The target was riboflavin kinase.

Target sequence: MGGENIVLDGIVTTGSKEGAFFMSLEPYIIAMKEKLGFTPFKGTLNLKVDNQQAQNFISLLQLITIDGFKKGIKKFGEVKCYPCKIKEIPCAIIIPEFTCYGPDIAEVIAEVNLRKTLSLKDGDKITIEK

Starting antibody Fv, with heavy (HC) and light (LC) chains each numbered sequentially: VH: QVQLQQPGAEVVKPGASVRLSCKASGYTFTKFLMNWVKQRPGQGLEWIGNIDPENGNINHNEKFKSKATLTADTSSSTAYMQLSSLTSDDSAVYYCARSQKGIYLFFYWGQGTTLTVSS VL: DVQMTQSPASLSVSVGETVTITCRASENIDGDLAWYQQKQGKSPQLLVYAATTLNAGVPSRFSGSGSGTQYSLKINSLQSEDFGSYYCQHDGSFPLTFGSGTKLEIK

Predicted complex (target, then binder):
């Protein structure tokens, strides 16, 4: 009832430089298209969030796990994906096994460049919905 | 924001040892590898090795295995490289550079420490 | 160890020219190659990874290409801020190895 209306509010922030690299990896892209239904844009939208609100919100979402893989000495961890929406745009919150972020950052992927599509700048507020 | 802070310069005598530091801030220190890279004046770059601060695991370039000892102090978020038995060949700029675990691309670099080995 | 042979060692070029820097690996590295730019007195900065993918914020006048043992970095219409040194790096096995560098100087 009340839990059905839970949202996650966030403030757009700059993420690490590594994000676009991971979204360029073909095994992840193929698996995300198959399991999430979209090919992710090569980048992430990073949001500063309240830890408790984020934990509560994510607990309500379906977990979809993308397998890790190896290439020589390189190791690419599993990625936990939580499907959601921003202004009706299909998205997922991702938590990579080797994430560089704490619980106060939500890393979001979508088929489109969310910053450009939604005209977002650092400091802007945005709401993630189930 | 990610920052890797290194002292700008160190001057040491031949035969001594020196411990170079790289203080990390703006991220969770134990979730990334710390790499060390040597650059002699007017020359290219050499990878020395890296350390995983979480468990102390090290990958060395064999060329530097006896020269360089890598450590990390998680309580201060600081990586260290000790260089032993210094000679003039050790005079160089030494960079620390962060990489993701299992990935060996350097998106973030310290400003480098210029080490001068001089009598 | 994978040895990276980089050429040329230096170039004297003018703004607006197109430059190609090459990097040859001693064995097949399967696209495990990065390019770094180092401006005078600064730390290196990642330009290209996986042989062909531009790092975020890198201008589109830069492009990486190649496969197997032969790789190139191309700079179309060189700008004044592009002068400095360029290094390729193999990152597919230990030790990680760099090319000897290419210094681009203003003509």
């Amino acid at each position: 009832m009340g839990g059905e209306n839970i949202v996650l509010d966030g403030i757009v922030t700059t993420g690490s430089k590594e994000g676009a690299f991971f979204m360029s990896l073909e095994p992840y892209i193929i698996a995300m298209k198959e399991k999430l239904g979209f090919t992710p844009f090569k980048g992430t939208l990073n949001l500063k969030v309240d830890n408790q609100q984020a934990q509560n919100f994510i607990s309500l979402l379906q977990l979809i796990t993308i397998d890790g893989f190896k290439k020589g000495i390189k190791k690419f961890g599993e990625v936990k994906c939580y499907p959601c929406k921003i202004k009706e745009i299909p998205c997922a919150i991702i938590i990579p096994e080797f994430t560089c972020y704490g619980p106060d950052i939500a890393e979001v992927i979508a088929e489109v460049n969310l910053r450009k599509t939604l005209s977002l700048k650092d400091g802007d507020k945005i709401t993630i919905e189930k | 924001q990610v920052q890797l802070q290194q002292p700008g310069a160190e001057v040491v005598k031949p035969g001594a040892s020196v411990r170079l530091s790289c203080k990390a801030s703006g991220y969770t220190f134990t979730k990334f590898l710390m790499n060390w890279v040597k650059q002699r004046p007017g020359q290219g770059l050499e990878w020395i090795g890296n350390i995983d601060p979480e468990n102390g695991n090290i990958n060395h370039n064999e060329k530097f295995k006896s020269k360089a000892t890598l450590t990390a102090d998680t309580s201060s978020s600081t990586a260290y490289m000790q260089l032993s038995s210094l000679t003039s060949d050790d005079s160089a700029v030494y960079y620390c550079a962060r990489s993701q675990k299992g990935i060996y691309l350097f998106f973030y670099w310290g400003q480098g420490t210029t080490l001068t080995v001089s009598s | 160890d994978v040895q990276m042979t980089q050429s040329p060692a230096s170039l004297s070029v003018s703004v607006g020219e197109t430059v190609t820097i090459t990097c040859r690996a001693s064995e097949n590295i399967d696209g495990d190659l990065a390019w770094y730019q180092q401006k005078q007195g600064k730390s290196p900065q990642l330009l290209v990874y996986a042989a062909t993918t531009l790092n975020a914020g890198v201008p589109s006048r830069f492009s990486g290409s190649g496969s197997g043992t032969q790789y190139s970095l191309k700079i179309n219409s060189l700008q004044s801020e592009d002068f400095g040194s360029y290094y390729c790096q193999h990152d597919g096995s230990f030790p990680l190895t760099f090319g000897s560098g290419t210094k681009l100087e203003i003509k």

Every structure and binding effect described here was predicted by computation, not measured.

## Candidate 1: HC R98G and LC G92R

HC Arg98 formed a salt bridge with target Glu18, while LC Gly92 only grazed target Ile73 and Lys74. With both mutated, the candidate ranked lower. Gly98 made no stable contact, and Arg92 hydrogen-bonded backbone to backbone with Ile73 but brought positive charge near target Lys71. The lost bridge, repulsion or both could have been responsible.

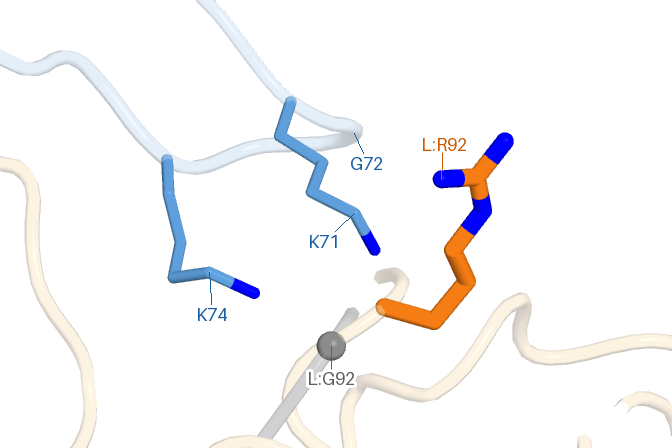
LC G92R near target Lys71 and Lys74, with the old side chain gray, the new one orange and target residues blue. Dashes in these pictures mark polar contacts in a single prediction; the discussion ignores those that don't recur across predictions.

## Candidate 2: LC Y49W/F94W

LC Tyr49 lay against target Phe21 and hydrogen-bonded to its backbone; LC Phe94 touched target Ile73. The predicted effect was neutral, so the parent sequence stayed. Trp49 lost the hydrogen bond but added contacts with target Ser24 and Leu25, perhaps an even trade. Trp94 still touched Ile73.

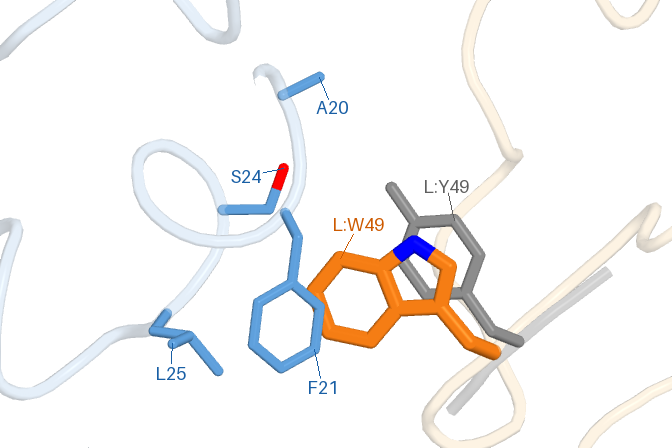
LC Y49W beside target Phe21, Ser24 and Leu25.

## Candidate 3: LC D91Q

LC Asp91 formed a salt bridge with target Lys74. The glutamine variant was expected to be a weaker binder. Gln91 hydrogen-bonded to Lys74, but the bridge from LC Asp30 to target Lys71 also disappeared. A neutral amide probably suited this lysine-rich patch less well than a carboxylate.

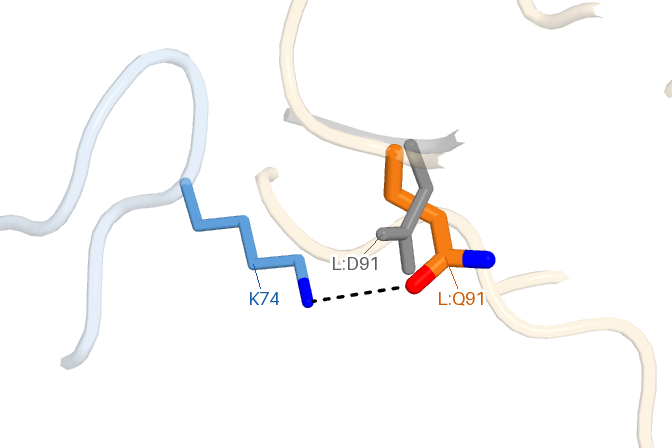
LC D91Q beside target Lys74.

## Candidate 4: HC I103T and LC D30Y

HC Ile103 nestled against target Phe21, Phe22 and Phe76; LC Asp30 held target Lys71 through a salt bridge and a backbone hydrogen bond. The candidate ranked about level with the parent sequence and was not kept. Thr103 lost only Phe22, and Tyr30 retained only the backbone bond, suggesting that neither lost contact was essential.

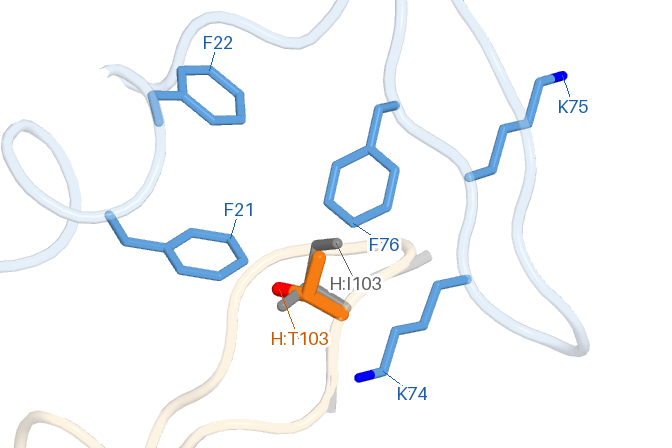
HC I103T among target Phe21, Phe22 and Phe76.

## Candidate 5: HC R98L

This mutation changed only HC Arg98, the partner of target Glu18. Its predicted effect was negative. Leu98, like glycine earlier, found no lasting contact, so the position apparently needed charge and reach that hydrophobic bulk could not replace.

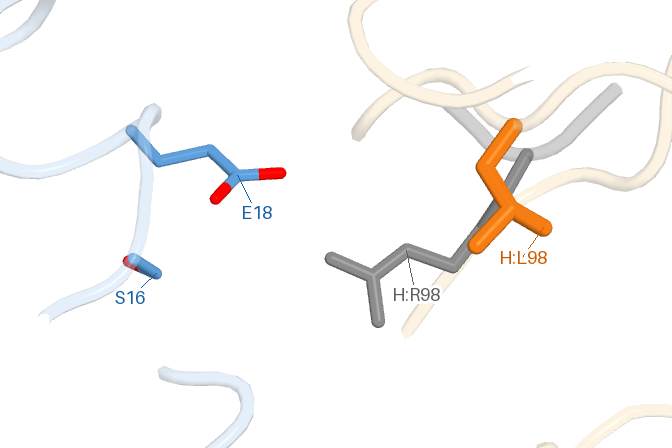
HC R98L near target Ser16 and Glu18.

## Candidate 6: HC Y104L/Y108Q

HC Tyr104 touched target Ile73, while HC Tyr108 rested on target Lys17 and Glu18 and hydrogen-bonded to the Lys17 backbone. The pair ranked lower. Leu104 preserved its contact, but Gln108 merely brushed Glu18, although LC Ala56 now reached Lys17. Losing the ring at 108 was the likelier cause, though the mutations were not separated.

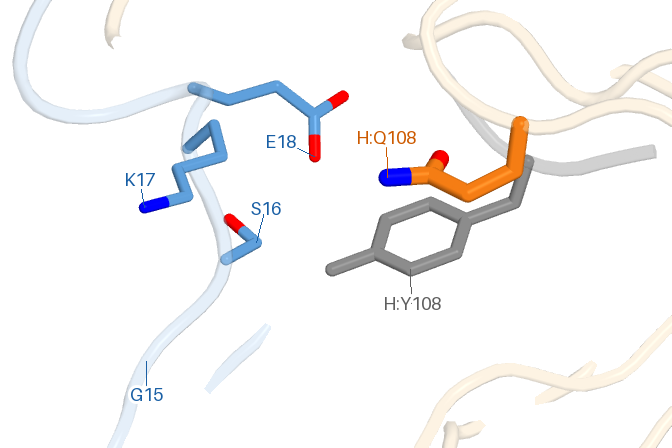
HC Y108Q near target Lys17 and Glu18.

## Candidate 7: HC L105I

HC Leu105 sat against target Phe21. Isoleucine left the ranking essentially unchanged and was not adopted. It touched the same ring, which seemed to accept either aliphatic shape.

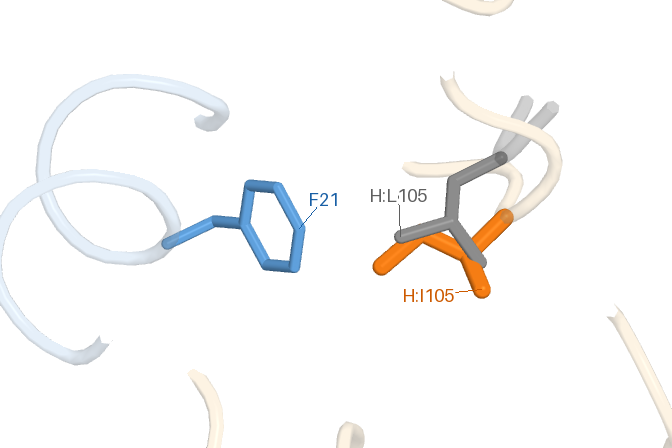
HC L105I beside target Phe21.

## Candidate 8: HC T28I/F32R

In the first HC binding loop, Thr28 had no stable target contact and Phe32 touched target Cys100. This candidate was expected to be a stronger binder and became the parent sequence.

Ile28 packed against target Cys100 and Tyr101, with a backbone-to-backbone hydrogen bond to Cys100, which HC Tyr27 now also touched. Arg32 kept the Cys100 contact, adding a salt bridge to target Glu18 and a hydrogen bond to the target Phe98 backbone. Arginine's long stem and charged tip can serve nonpolar and polar partners at once, though either mutation could have contributed.

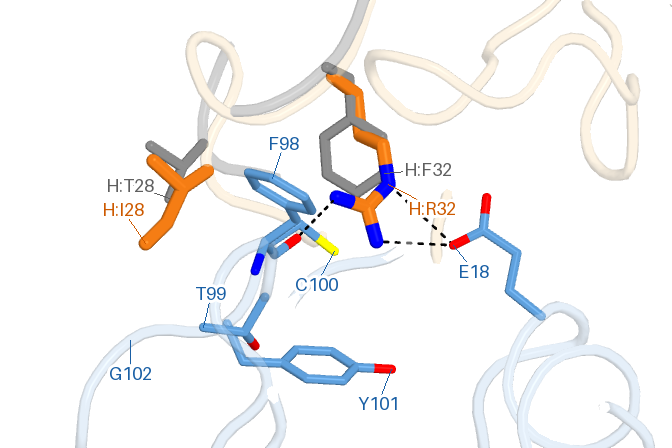
HC T28I/F32R near target Glu18, Phe98, Cys100 and Tyr101.

## Candidate 9: LC L96T

LC Leu96 made no steady contact with the target. With threonine there, the predicted effect was positive, and the mutation was carried forward. Thr96 made no steady contact either. Elsewhere, HC Tyr108 gained packing against target Glu18, HC Ile103 left target Phe21, and backbone hydrogen bonds to target Lys71 and Lys75 vanished. These contacts did not explain the gain.

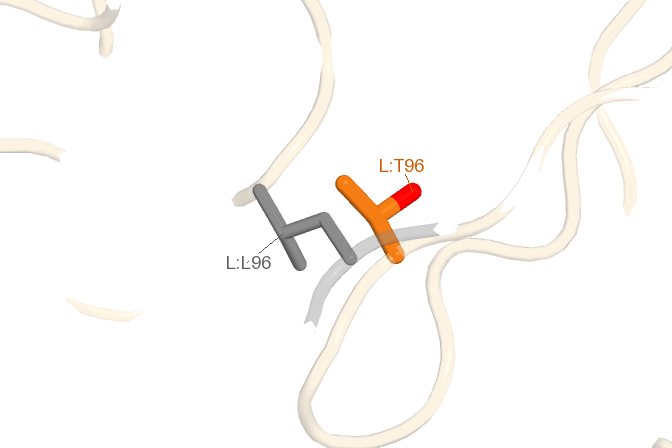
LC L96T, with no target residue close enough to be drawn.

## Candidate 10: HC Y27K/I28F

HC Tyr27 and Ile28 both touched target Cys100, with Ile28 also supplying a backbone hydrogen bond and contact with target Tyr101. Replacing them lowered the ranking. Lys27 bridged to target Asp104 and Phe28 lay against target Tyr101 and Gly102, but both left Cys100. HC Arg98 lost its Glu18 bridge and HC Arg32 its bond to target Phe98. These losses apparently outweighed new contacts here and in the third HC binding loop.

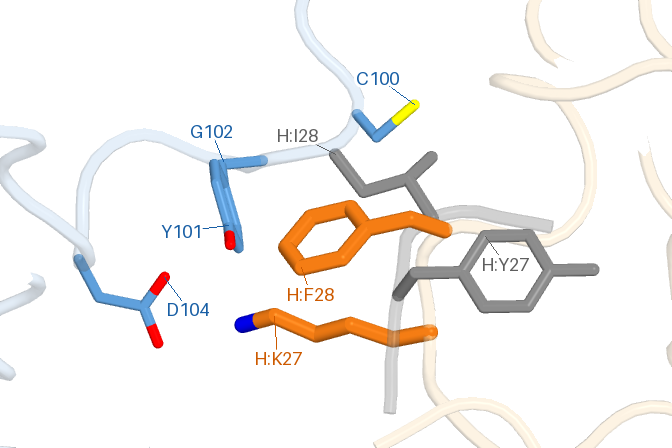
HC Y27K/I28F near target Cys100, Tyr101, Gly102 and Asp104.

## Candidate 11: LC D91E/F94E

LC Asp91 paired with target Lys74, and LC Phe94 by now only skimmed target Ile73. The double mutant ranked higher and became the parent sequence. Glu91 kept the salt bridge, Glu94 remained peripheral, and HC Ile103 regained target Phe21. Longer reach at 91 or extra negative charge near the target's lysines may have helped, but neither was tested alone.

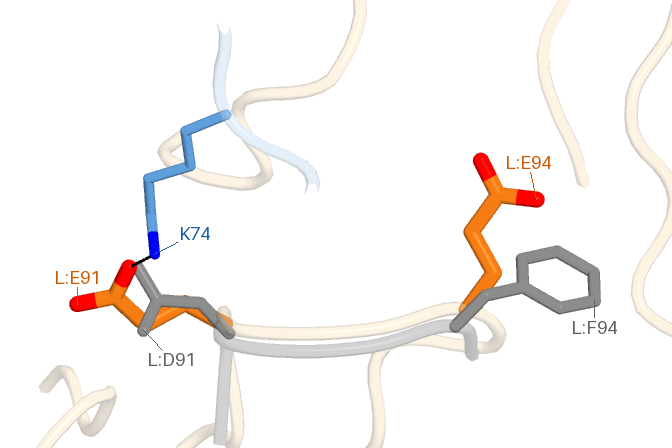
LC D91E/F94E with target Lys74.

## Candidate 12: HC F107D

HC Phe107 packed against target Lys17, Glu18 and Phe21. The predicted effect of aspartate was strongly negative. Asp107 lost that packing and placed negative charge beside Glu18, while HC Tyr108 lost its hold on Lys17 and Glu18. New LC contacts evidently could not offset the missing ring and likely repulsion.

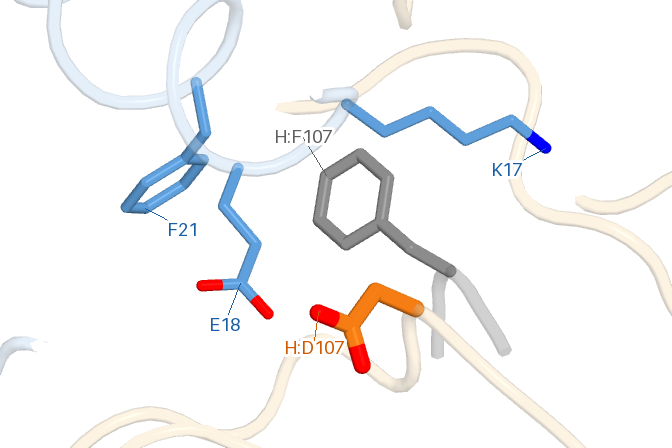
HC F107D near target Lys17, Glu18 and Phe21.

## Candidate 13: HC L105F/F107K

HC Leu105 and Phe107 both touched target Phe21, with Phe107 also covering Lys17 and Glu18. This candidate ranked far lower. Its placement on the target was too uncertain for contacts to be assigned. Losing the ring at 107 was a plausible cause, but Phe105 might also have interfered.

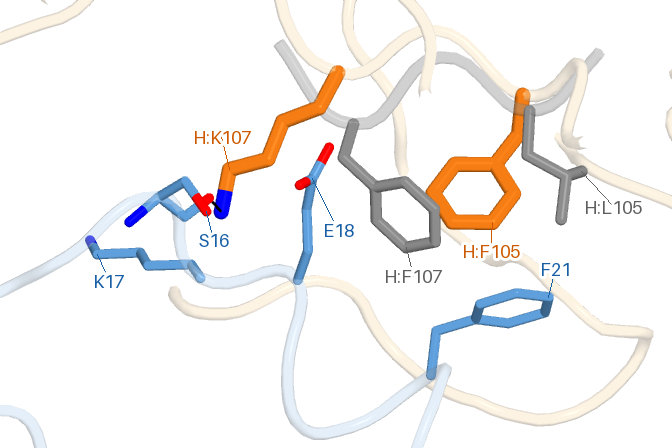
HC L105F/F107K with target Lys17, Glu18 and Phe21.

## Candidate 14: HC Y108N

HC Tyr108 covered target Lys17 and Glu18 and hydrogen-bonded to the Lys17 backbone. Asparagine was expected to give a weaker binder. Asn108 bonded to the target Ser16 backbone instead, and HC Phe107 lost Lys17, although HC Gln1 and Val2 gained contacts nearby. As with glutamine, an amide seemed unable to replace tyrosine's broad surface.

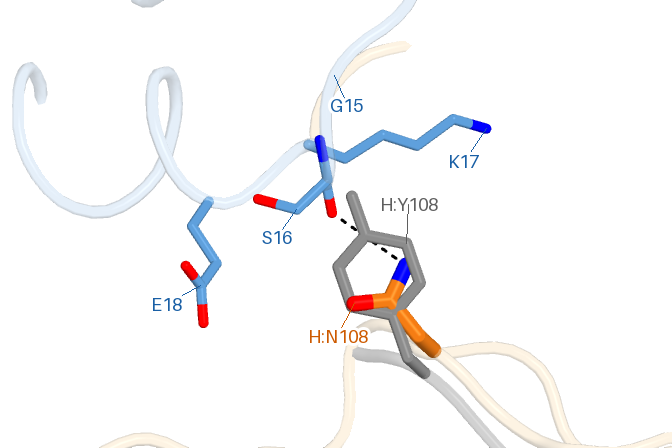
HC Y108N near target Ser16, Lys17 and Glu18.

## Candidate 15: HC R32S

HC Arg32 engaged target Glu18, Cys100 and the Phe98 backbone. Serine ranked far lower. It retained only a glancing contact with Cys100, presumably lacking the length and charge to span these partners.

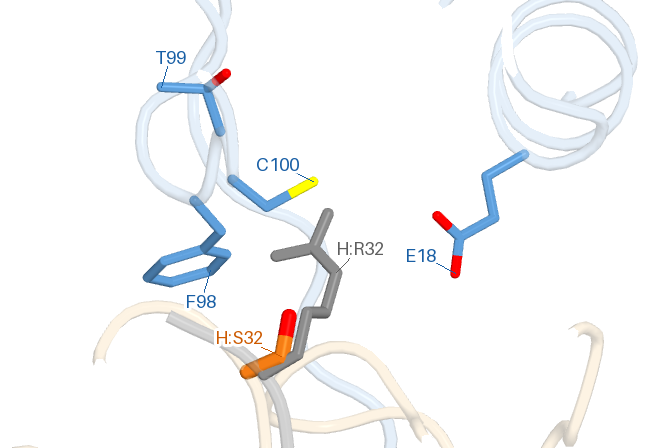
HC R32S near target Glu18, Phe98 and Cys100.

## What the predictions favored

Candidate 11 was the best overall, combining HC T28I/F32R with LC D91E/F94E/L96T. It ranked far above the starting antibody, with a confidently predicted interface.

Final sequence: VH: QVQLQQPGAEVVKPGASVRLSCKASGYIFTKRLMNWVKQRPGQGLEWIGNIDPENGNINHNEKFKSKATLTADTSSSTAYMQLSSLTSDDSAVYYCARSQKGIYLFFYWGQGTTLTVSS VL: DVQMTQSPASLSVSVGETVTITCRASENIDGDLAWYQQKQGKSPQLLVYAATTLNAGVPSRFSGSGSGTQYSLKINSLQSEDFGSYYCQHEGSEPTTFGSGTKLEIK

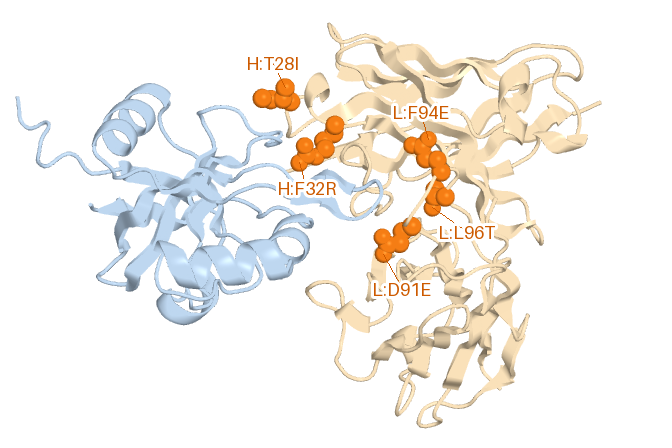
The final complex, with the target pale blue, the binder pale orange and side chains differing from the start as orange spheres.

The predictions favored arginines at HC 32 and 98 facing target Glu18, and an acidic side chain at LC 91 facing target Lys74. They favored the aromatic HC Phe107 and Tyr108 over target Lys17 and Glu18, and HC Tyr27 and Ile28 against target Cys100. Around target Phe21, HC 103, HC 105 and LC 49 supplied packing and tolerated modest changes. Threonine was preferred to leucine at LC 96, for unclear reasons.

The changes to avoid, by these predictions, were neutralizing the charges that faced Glu18 and Lys74, placing an acid beside Glu18, and exchanging the rings at HC 107 and 108 for polar or charged side chains.